Reshaping a nanobody against a bacterial thioredoxin

A methionine on a helix near the end of this gammaproteobacterial thioredoxin offers a flexible, oily side chain, and the starting nanobody wraps its CDR2 around it. Structure prediction, rather than measurement, supplies every structure and binding outcome here.

Target: MHLVCSHCGAINRSPDDKDISAAKCGKCQEPIYSNSPIDLNDNTFYRYIEKNDLPVIVDFWASWCGPCKAMAPTFEKVASESDSILFAKVNTENAPSVSADAVIRSIPTLIFFHKGREIDRISGGLGEMQLKQWIMQSISKLGE

Starting nanobody: EVQLVESGGGLVQAGGSLRLSCVASGITIKFNTLAWYRQPPGNERDWVATIWRGLTSYADSVKGRFTVSRDNAKNTLYLQMNSLEPEDTATYYCWDLARDIWGQGTLVTVSS

Predicted structure:
């Protein structure tokens, strides 16, 4: 499978029988998989969303958004407990093109992406169980 | 090589129970996202249940009757199916999200 390095953005090929959480980037030698959501901007978003074979959950937020900041620790915790799903965040203040293309009308908004396609989205601050439930629903939409 | 192998399908009377197994090889399933899907004869594949970490989610049509679980020591995903109905007749597949790998399927036939 193909994975985008969370540190340098290099595209890596990982065999299907390899533990993804232990994989290291062939270019920068850092772990490919991050235990924390990575920051994406207009320059890094599309490669990450389109070139990863794993799903990517993106939290669209802004520094002035109280509910966004209240949800951030929850998003971090769920990311730290997960594998096989990638977590990222986009500061809408610093990523106007991505935010416009995704039609972000309110924040926080979470979007579940797979191979460049939006699978599902949800807006509003979520608690941990609500976030996990939404992730489970989004996963169900990936299988046919 | 990563493989998923379903078993435990068969013919069962309405109201009966059956337990499906999905044995994984080439990976450790402890932290993987896994799901059961089913394909009724002549119809599209439908989602049945998902297990992610310790959380489970079910399609409305099976909620309360089916239970998904896993045994990490046996590297096996289970689907316990109770109170079976003729509408549950399908080929059941297990699926690994990270690798997008499907098993070969196991046929369940529920007679009235």
């Amino acid at each position: 499978m193909h994975l985008v390095c969370s540190h340098c953005g290099a595209i890596n090929r990982s065999p299907d029988d390899k533990d993804i959480s232990a994989a290291k980037c062939g270019k920068c030698q850092e772990p490919i998989y991050s235990n924390s959501p990575i920051d994406l901007n207009d320059n890094t978003f599309y490669r990450y969303i389109e070139k990863n074979d794993l799903p990517v959950i993106v939290d669209f937020w802004a520094s002035w958004c109280g509910p966004c900041k209240a949800m951030a620790p929850t998003f971090e915790k769920v990311a730290s407990e997960s594998d096989s799903i990638l977590f990222a965040k986009v500061n809408t203040e610093n990523a106007p093109s991505v935010s416009a293309d995704a039609v972000i009308r309110s924040i926080p908004t979470l979007i579940f992406f797979h191979k460049g396609r939006e699978i599902d989205r949800i807006s509003g601050g979520l608690g941990e169980m609500q976030l996990k439930q939404w992730i489970m629903q989004s996963i169900s939409k990936l299988g046919e | 090589e990563v493989q998923l192998v379903e078993s435990g399908g068969g013919l069962v009377q309405a109201g009966g129970s059956l337990r499906l197994s999905c044995v994984a090889s080439g990976i450790t399933i402890k932290f993987n996202t896994l799901a059961w899907y089913r394909q009724p004869p002549g119809n599209e594949r439908d989602w049945v249940a998902t297990i992610w970490r310790g959380l489970t989610s079910y399609a409305d049509s099976v909620k309360g009757r089916f239970t998904v679980s896993r045994d990490n020591a046996k590297n096996t995903l289970y689907l316990q199916m109770n109170s079976l109905e003729p509408e549950d007749t399908a080929t059941y597949y297990c699926w690994d999200l990270a690798r997008d790998i499907w098993g070969q399927g196991t046929l369940v036939t529920v007679s009235s």

Numbering runs sequentially along each chain, with no antibody scheme. The methionine is the target's M136, met by the binder's T50, W52, L55 and S57. The binder's framework lies along the end of that helix, while CDR3 reaches toward the target's N-terminal region. Each round changes the working design, the best so far.

Placing N32->K + R99->Y in the starting design shifts predicted binding unfavorably. In CDR3, Y99 keeps the arginine's contacts with the target's M1, D16 and K18, while K32 in CDR1 only grazes the target. Losing a positive charge beside D16 may matter, but the contacts give no clear explanation. Neither change is kept.

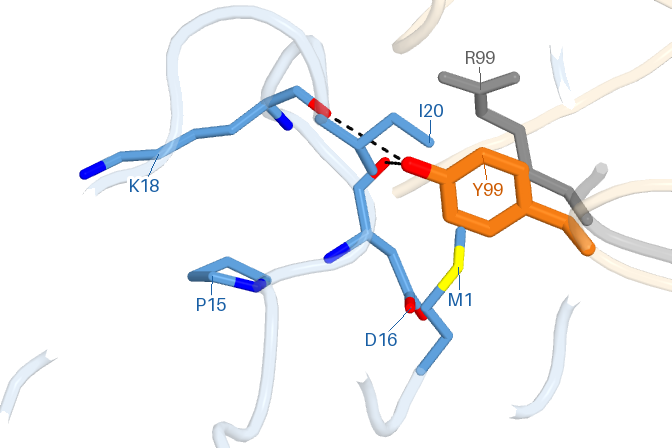
R99->Y near the target's M1, D16 and K18, with the old side chain gray, the new one orange and target residues blue. These views use one predicted model apiece and draw its polar contacts as dashes; a bond that most other predictions lack is treated as absent in the text.

The next variant, N32->L + L55->F + R99->Y, is predicted to be a worse binder than the working design. L32 makes no lasting contact, and Y99 again mimics the arginine. In CDR2, F55 keeps the target's K132 but loses M136, a possible cost that cannot be separated from the other changes. All three are dropped.

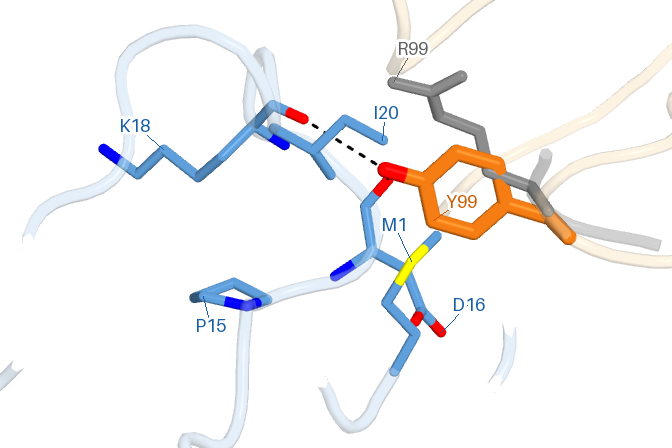
R99->Y beside the target's M1, D16 and K18.

With F31->Y + R53->Q installed, the binder is expected to prove roughly equivalent. Y31 stays at the fringe of the interface. In CDR2, Q53 preserves the hydrogen bond to the backbone of the target's E81 and also touches S82, suggesting that arginine's charge is dispensable here. The working design stands.

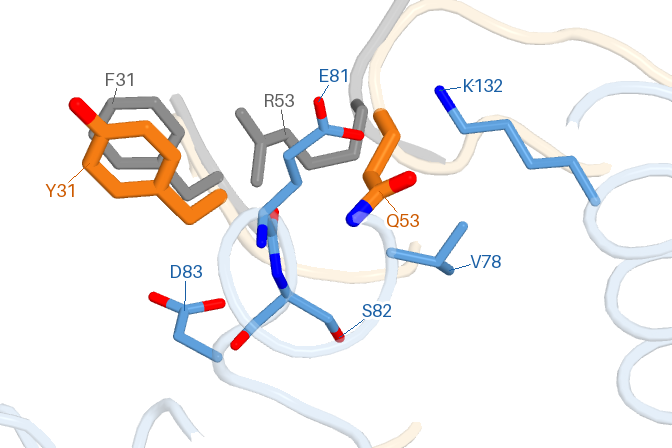
R53->Q + F31->Y, with the target's E81, S82 and D83.

Adding S57->Q should make binding little different. The longer CDR2 side chain still meets the target's M136 and hydrogen-bonds to the backbone of Q137, while the binder's R53 gains a salt bridge with the target's D83. Exposed polar bonds often barely repay the water they displace, which may be why nothing is gained. The change is left out.

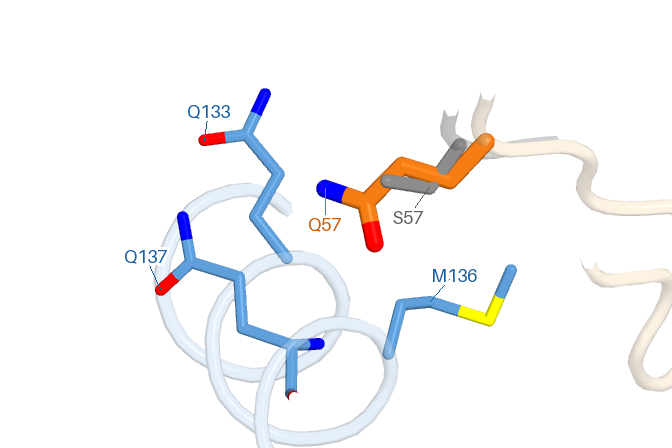
S57->Q near the target's Q133, M136 and Q137.

R53->I yields a binder predicted to grip the target far more firmly. Isoleucine gives up the hydrogen bond to the target's E81 but nestles against E81, S82 and K132, and the binder's neighboring W52 gains a hydrogen bond to S82. A compact, uncharged residue probably lets CDR2 settle closer, without an arginine near the target's lysine. This becomes the working design.

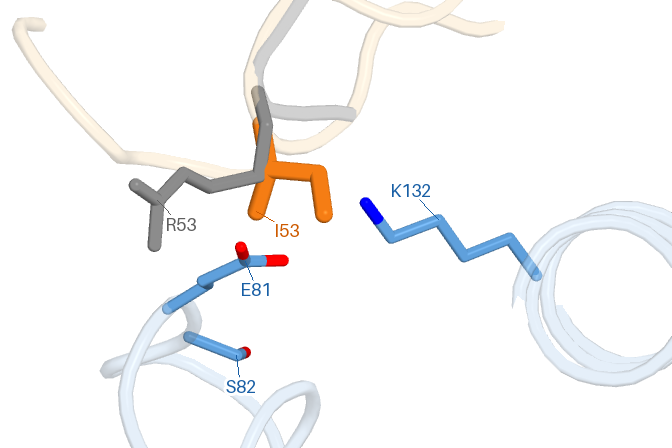
R53->I among the target's E81, S82 and K132.

Once F31->W is adopted, the binder is modelled to bind about as before. The larger CDR1 ring only brushes the target's D83, so its extra surface seems to go unused. The binder's L97 gains contact with the target's S84, while I53 slips from E81. F31 stays.

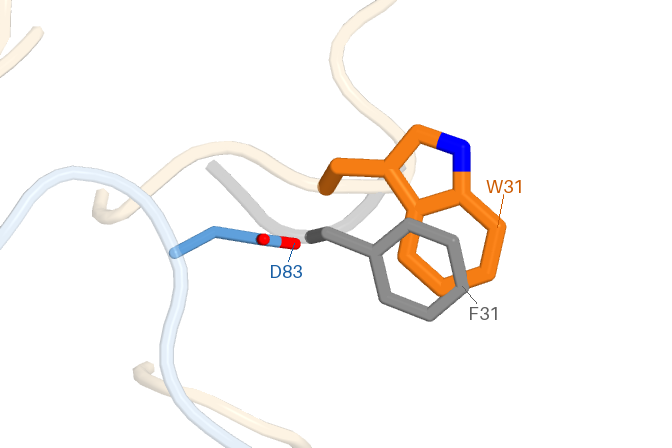
F31->W beside the target's D83.

A98->V, placed in the working design, leaves predicted binding about where it was. Valine turns a glancing CDR3 contact into real packing against the target's L54 and S84, but the binder's W52 loses its hold on S82. Gain and loss may cancel, and the change is not retained.

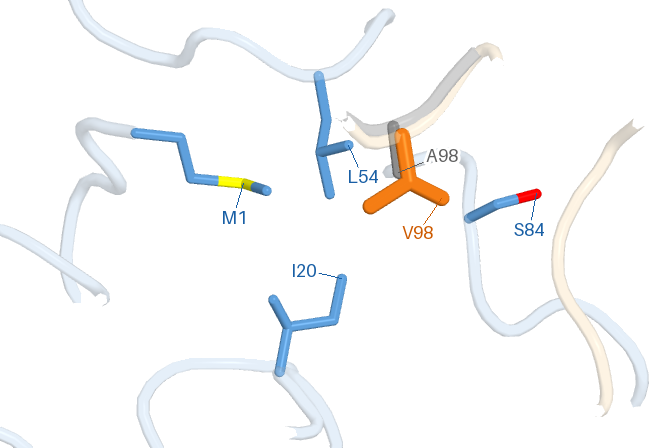
A98->V near the target's M1, I20, L54 and S84.

The I53->Q + L55->Q variant is computed to be a worse binder than the working design. Q53 hydrogen-bonds to the target's S82 but leaves K132, and the binder's W52 loses S82. Q55 no longer reaches the target's M136. New polar bonds apparently fail to replace the nonpolar contacts, though either change could be responsible. Both are discarded.

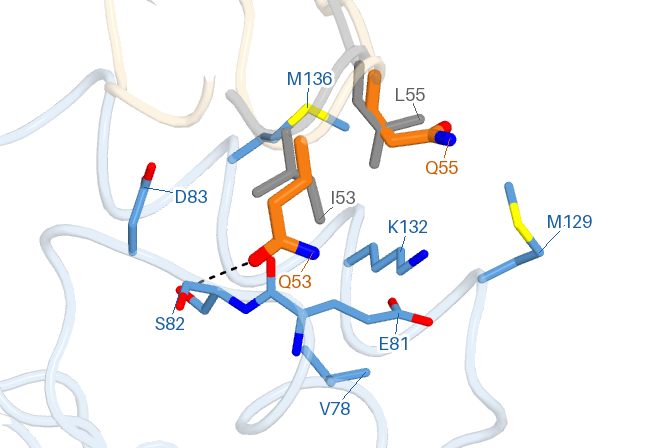
I53->Q + L55->Q, with the target's E81, S82, K132 and M136.

With G26->S + T33->P + T56->D installed, the binder is expected to prove inferior. S26 and D56 remain peripheral. In CDR1, P33 touches the target's I85 and I139 but has no hydroxyl to bond with S84, although the binder's N32 picks up that partner. The binder's W52 also loses its bond to S82, and S57 leaves M136. Proline is a plausible but unproven culprit, and none of the changes is kept.

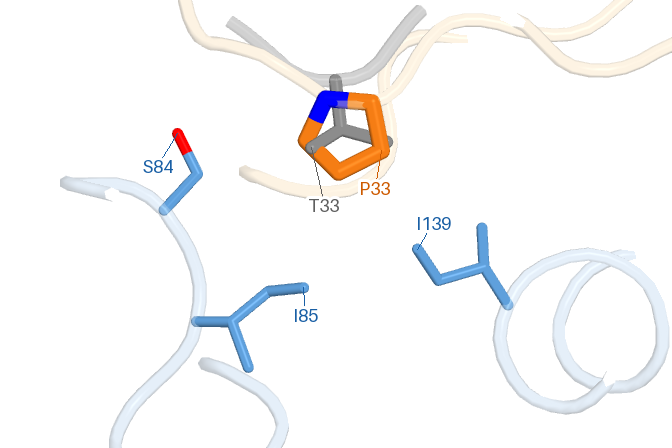
T33->P near the target's S84, I85 and I139.

Adding W52->L + A98->P + I101->P should make binding far weaker. No reliable bound arrangement emerges, so there are no new contacts to read. W52 had filled a largely nonpolar patch including the target's I85, I135, M136 and I139. Leucine may underfill it, or the prolines may distort CDR3. The set is rejected.

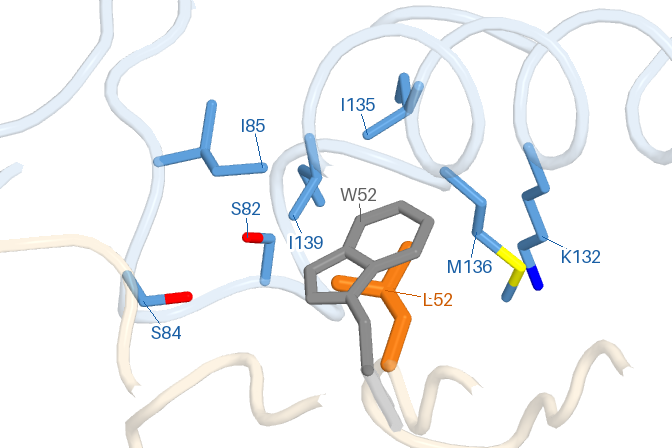
W52->L, with the target's I85, I135, M136 and I139.

G26->D yields a binder predicted to grip about as firmly as the working design. This CDR1 position loses its faint touch on the target's D17. Elsewhere, the binder's D100 gains a salt bridge with the target's K115, and W52 loses its bond to S82. Position 26 appears to matter little, and glycine remains.

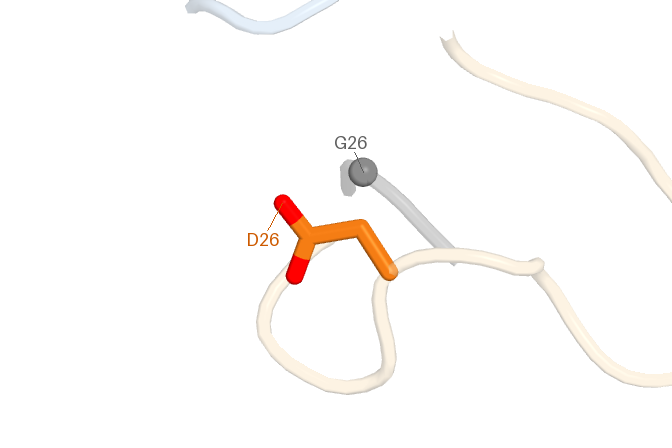
G26->D, with no target residue close enough to be drawn.

Once I27->N + L55->R + L97->F is adopted, the binder is modelled to bind far more loosely. N27 drifts from the target, and R55 loses the target's M136 while putting a positive charge by K132. In CDR3, F97 trades the target's P55 and L142 for I85, and the binder's T33 and W52 lose their hydrogen bonds. Either larger side chain might unseat the interface. The working design is unchanged.

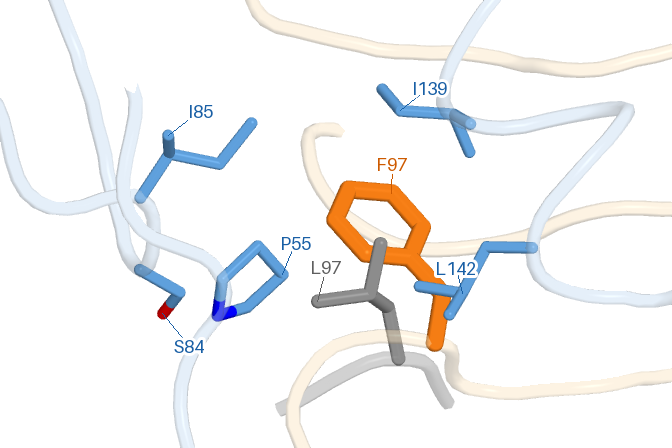
L97->F among the target's P55, I85, I139 and L142.

L55->F, placed alone in the working design, shifts predicted binding sharply for the worse. The ring lies against the target's M129 and K132 instead of K132 and M136. Every replacement tried here loses M136, which suggests that leucine's branched shape matters, beyond its being nonpolar. L55 stays.

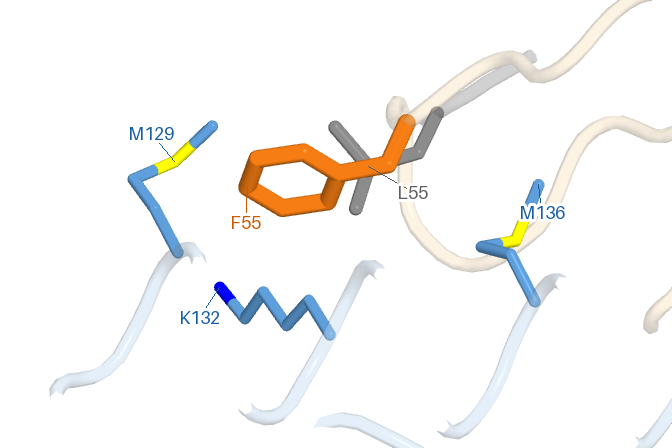
L55->F near the target's M129, K132 and M136.

The I53->A + S57->G variant is predicted to be a better binder than the working design. A53 gives up isoleucine's packing but hydrogen-bonds through its backbone to the target's D83, while G57 only skims M136. The binder's T33 swaps its side-chain bond to the target's S84 for a backbone one and also bonds to D83. Smaller side chains may let the loops draw together, though neither change is tested alone. Both are carried forward.

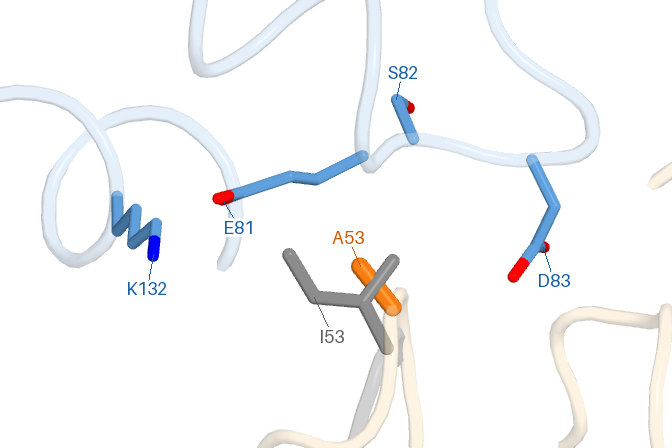
I53->A beside the target's E81, S82, D83 and K132.

With F31->N + W52->M + G54->N installed, the binder is expected to prove superior. M52 covers less than tryptophan and loses its hydrogen bonds, yet still fits against the target's S82, D83, I85 and M136. N31 grazes the target, and N54 in CDR2 makes no lasting contact. Methionine's flexibility may suit the reseated loop, but the contacts do not show which change helps. All three are kept.

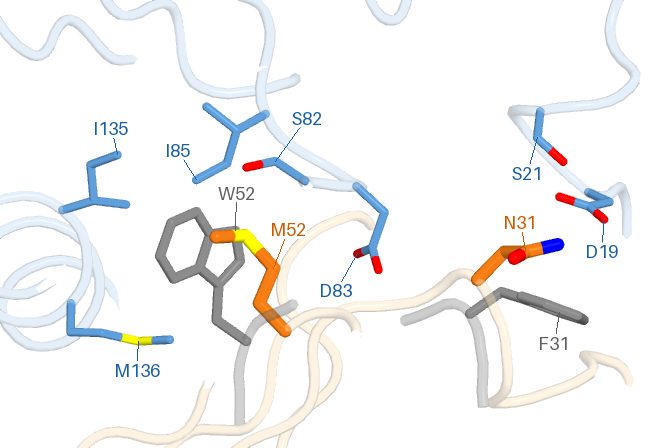
W52->M + F31->N, with the target's D19, S82, D83, I85 and M136.

That design is the best overall, differing from the start by F31->N + W52->M + R53->A + G54->N + S57->G. It is predicted to bind far better than the starting nanobody, with a confidently modelled interface.

Final nanobody: EVQLVESGGGLVQAGGSLRLSCVASGITIKNNTLAWYRQPPGNERDWVATIMANLTGYADSVKGRFTVSRDNAKNTLYLQMNSLEPEDTATYYCWDLARDIWGQGTLVTVSS

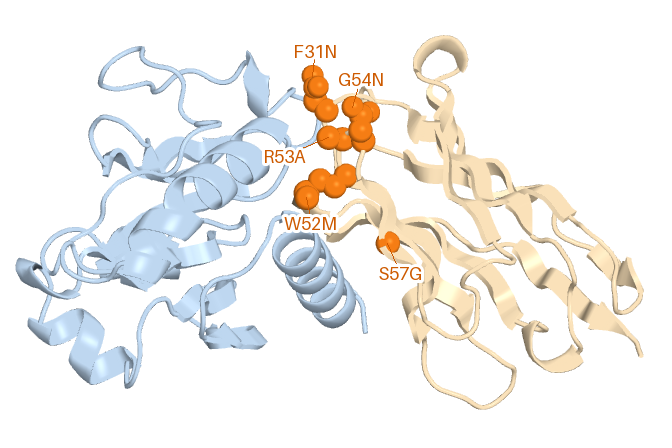
The final complex, with the target pale blue, the binder pale orange and side chains that differ from the start as orange spheres.

The predictions favor a binder that covers the target's M136 with nonpolar side chains and lies close to the loop from S82 to I85. On the binder, that means leucine at 55 and a sizeable hydrophobic residue at 52, where methionine serves in the final context. Position 53 does best compact and uncharged: isoleucine for packing, or alanine, paired with G57, for a backbone bond to the target's D83. Threonine at 33 supplies further hydrogen bonds to that loop.

The rest of the modelled interface rests on retained residues. The binder's L97 meets the target's P55 and I139, and R99 reaches M1, D16 and K18. The binder's aromatic Y37, W47, W95 and W102, never varied here, line the end of the target's helix around S140 to G143.

The clearest thing to avoid is phenylalanine at binder position 55. Polar residues there, prolines in the binding loops, phenylalanine at 97 and tyrosine at 99 are also suspect, though they appear only in combinations. Extra bulk or polar bonds at the rim, at positions 26, 31, 57 and 98, bring no predicted gain.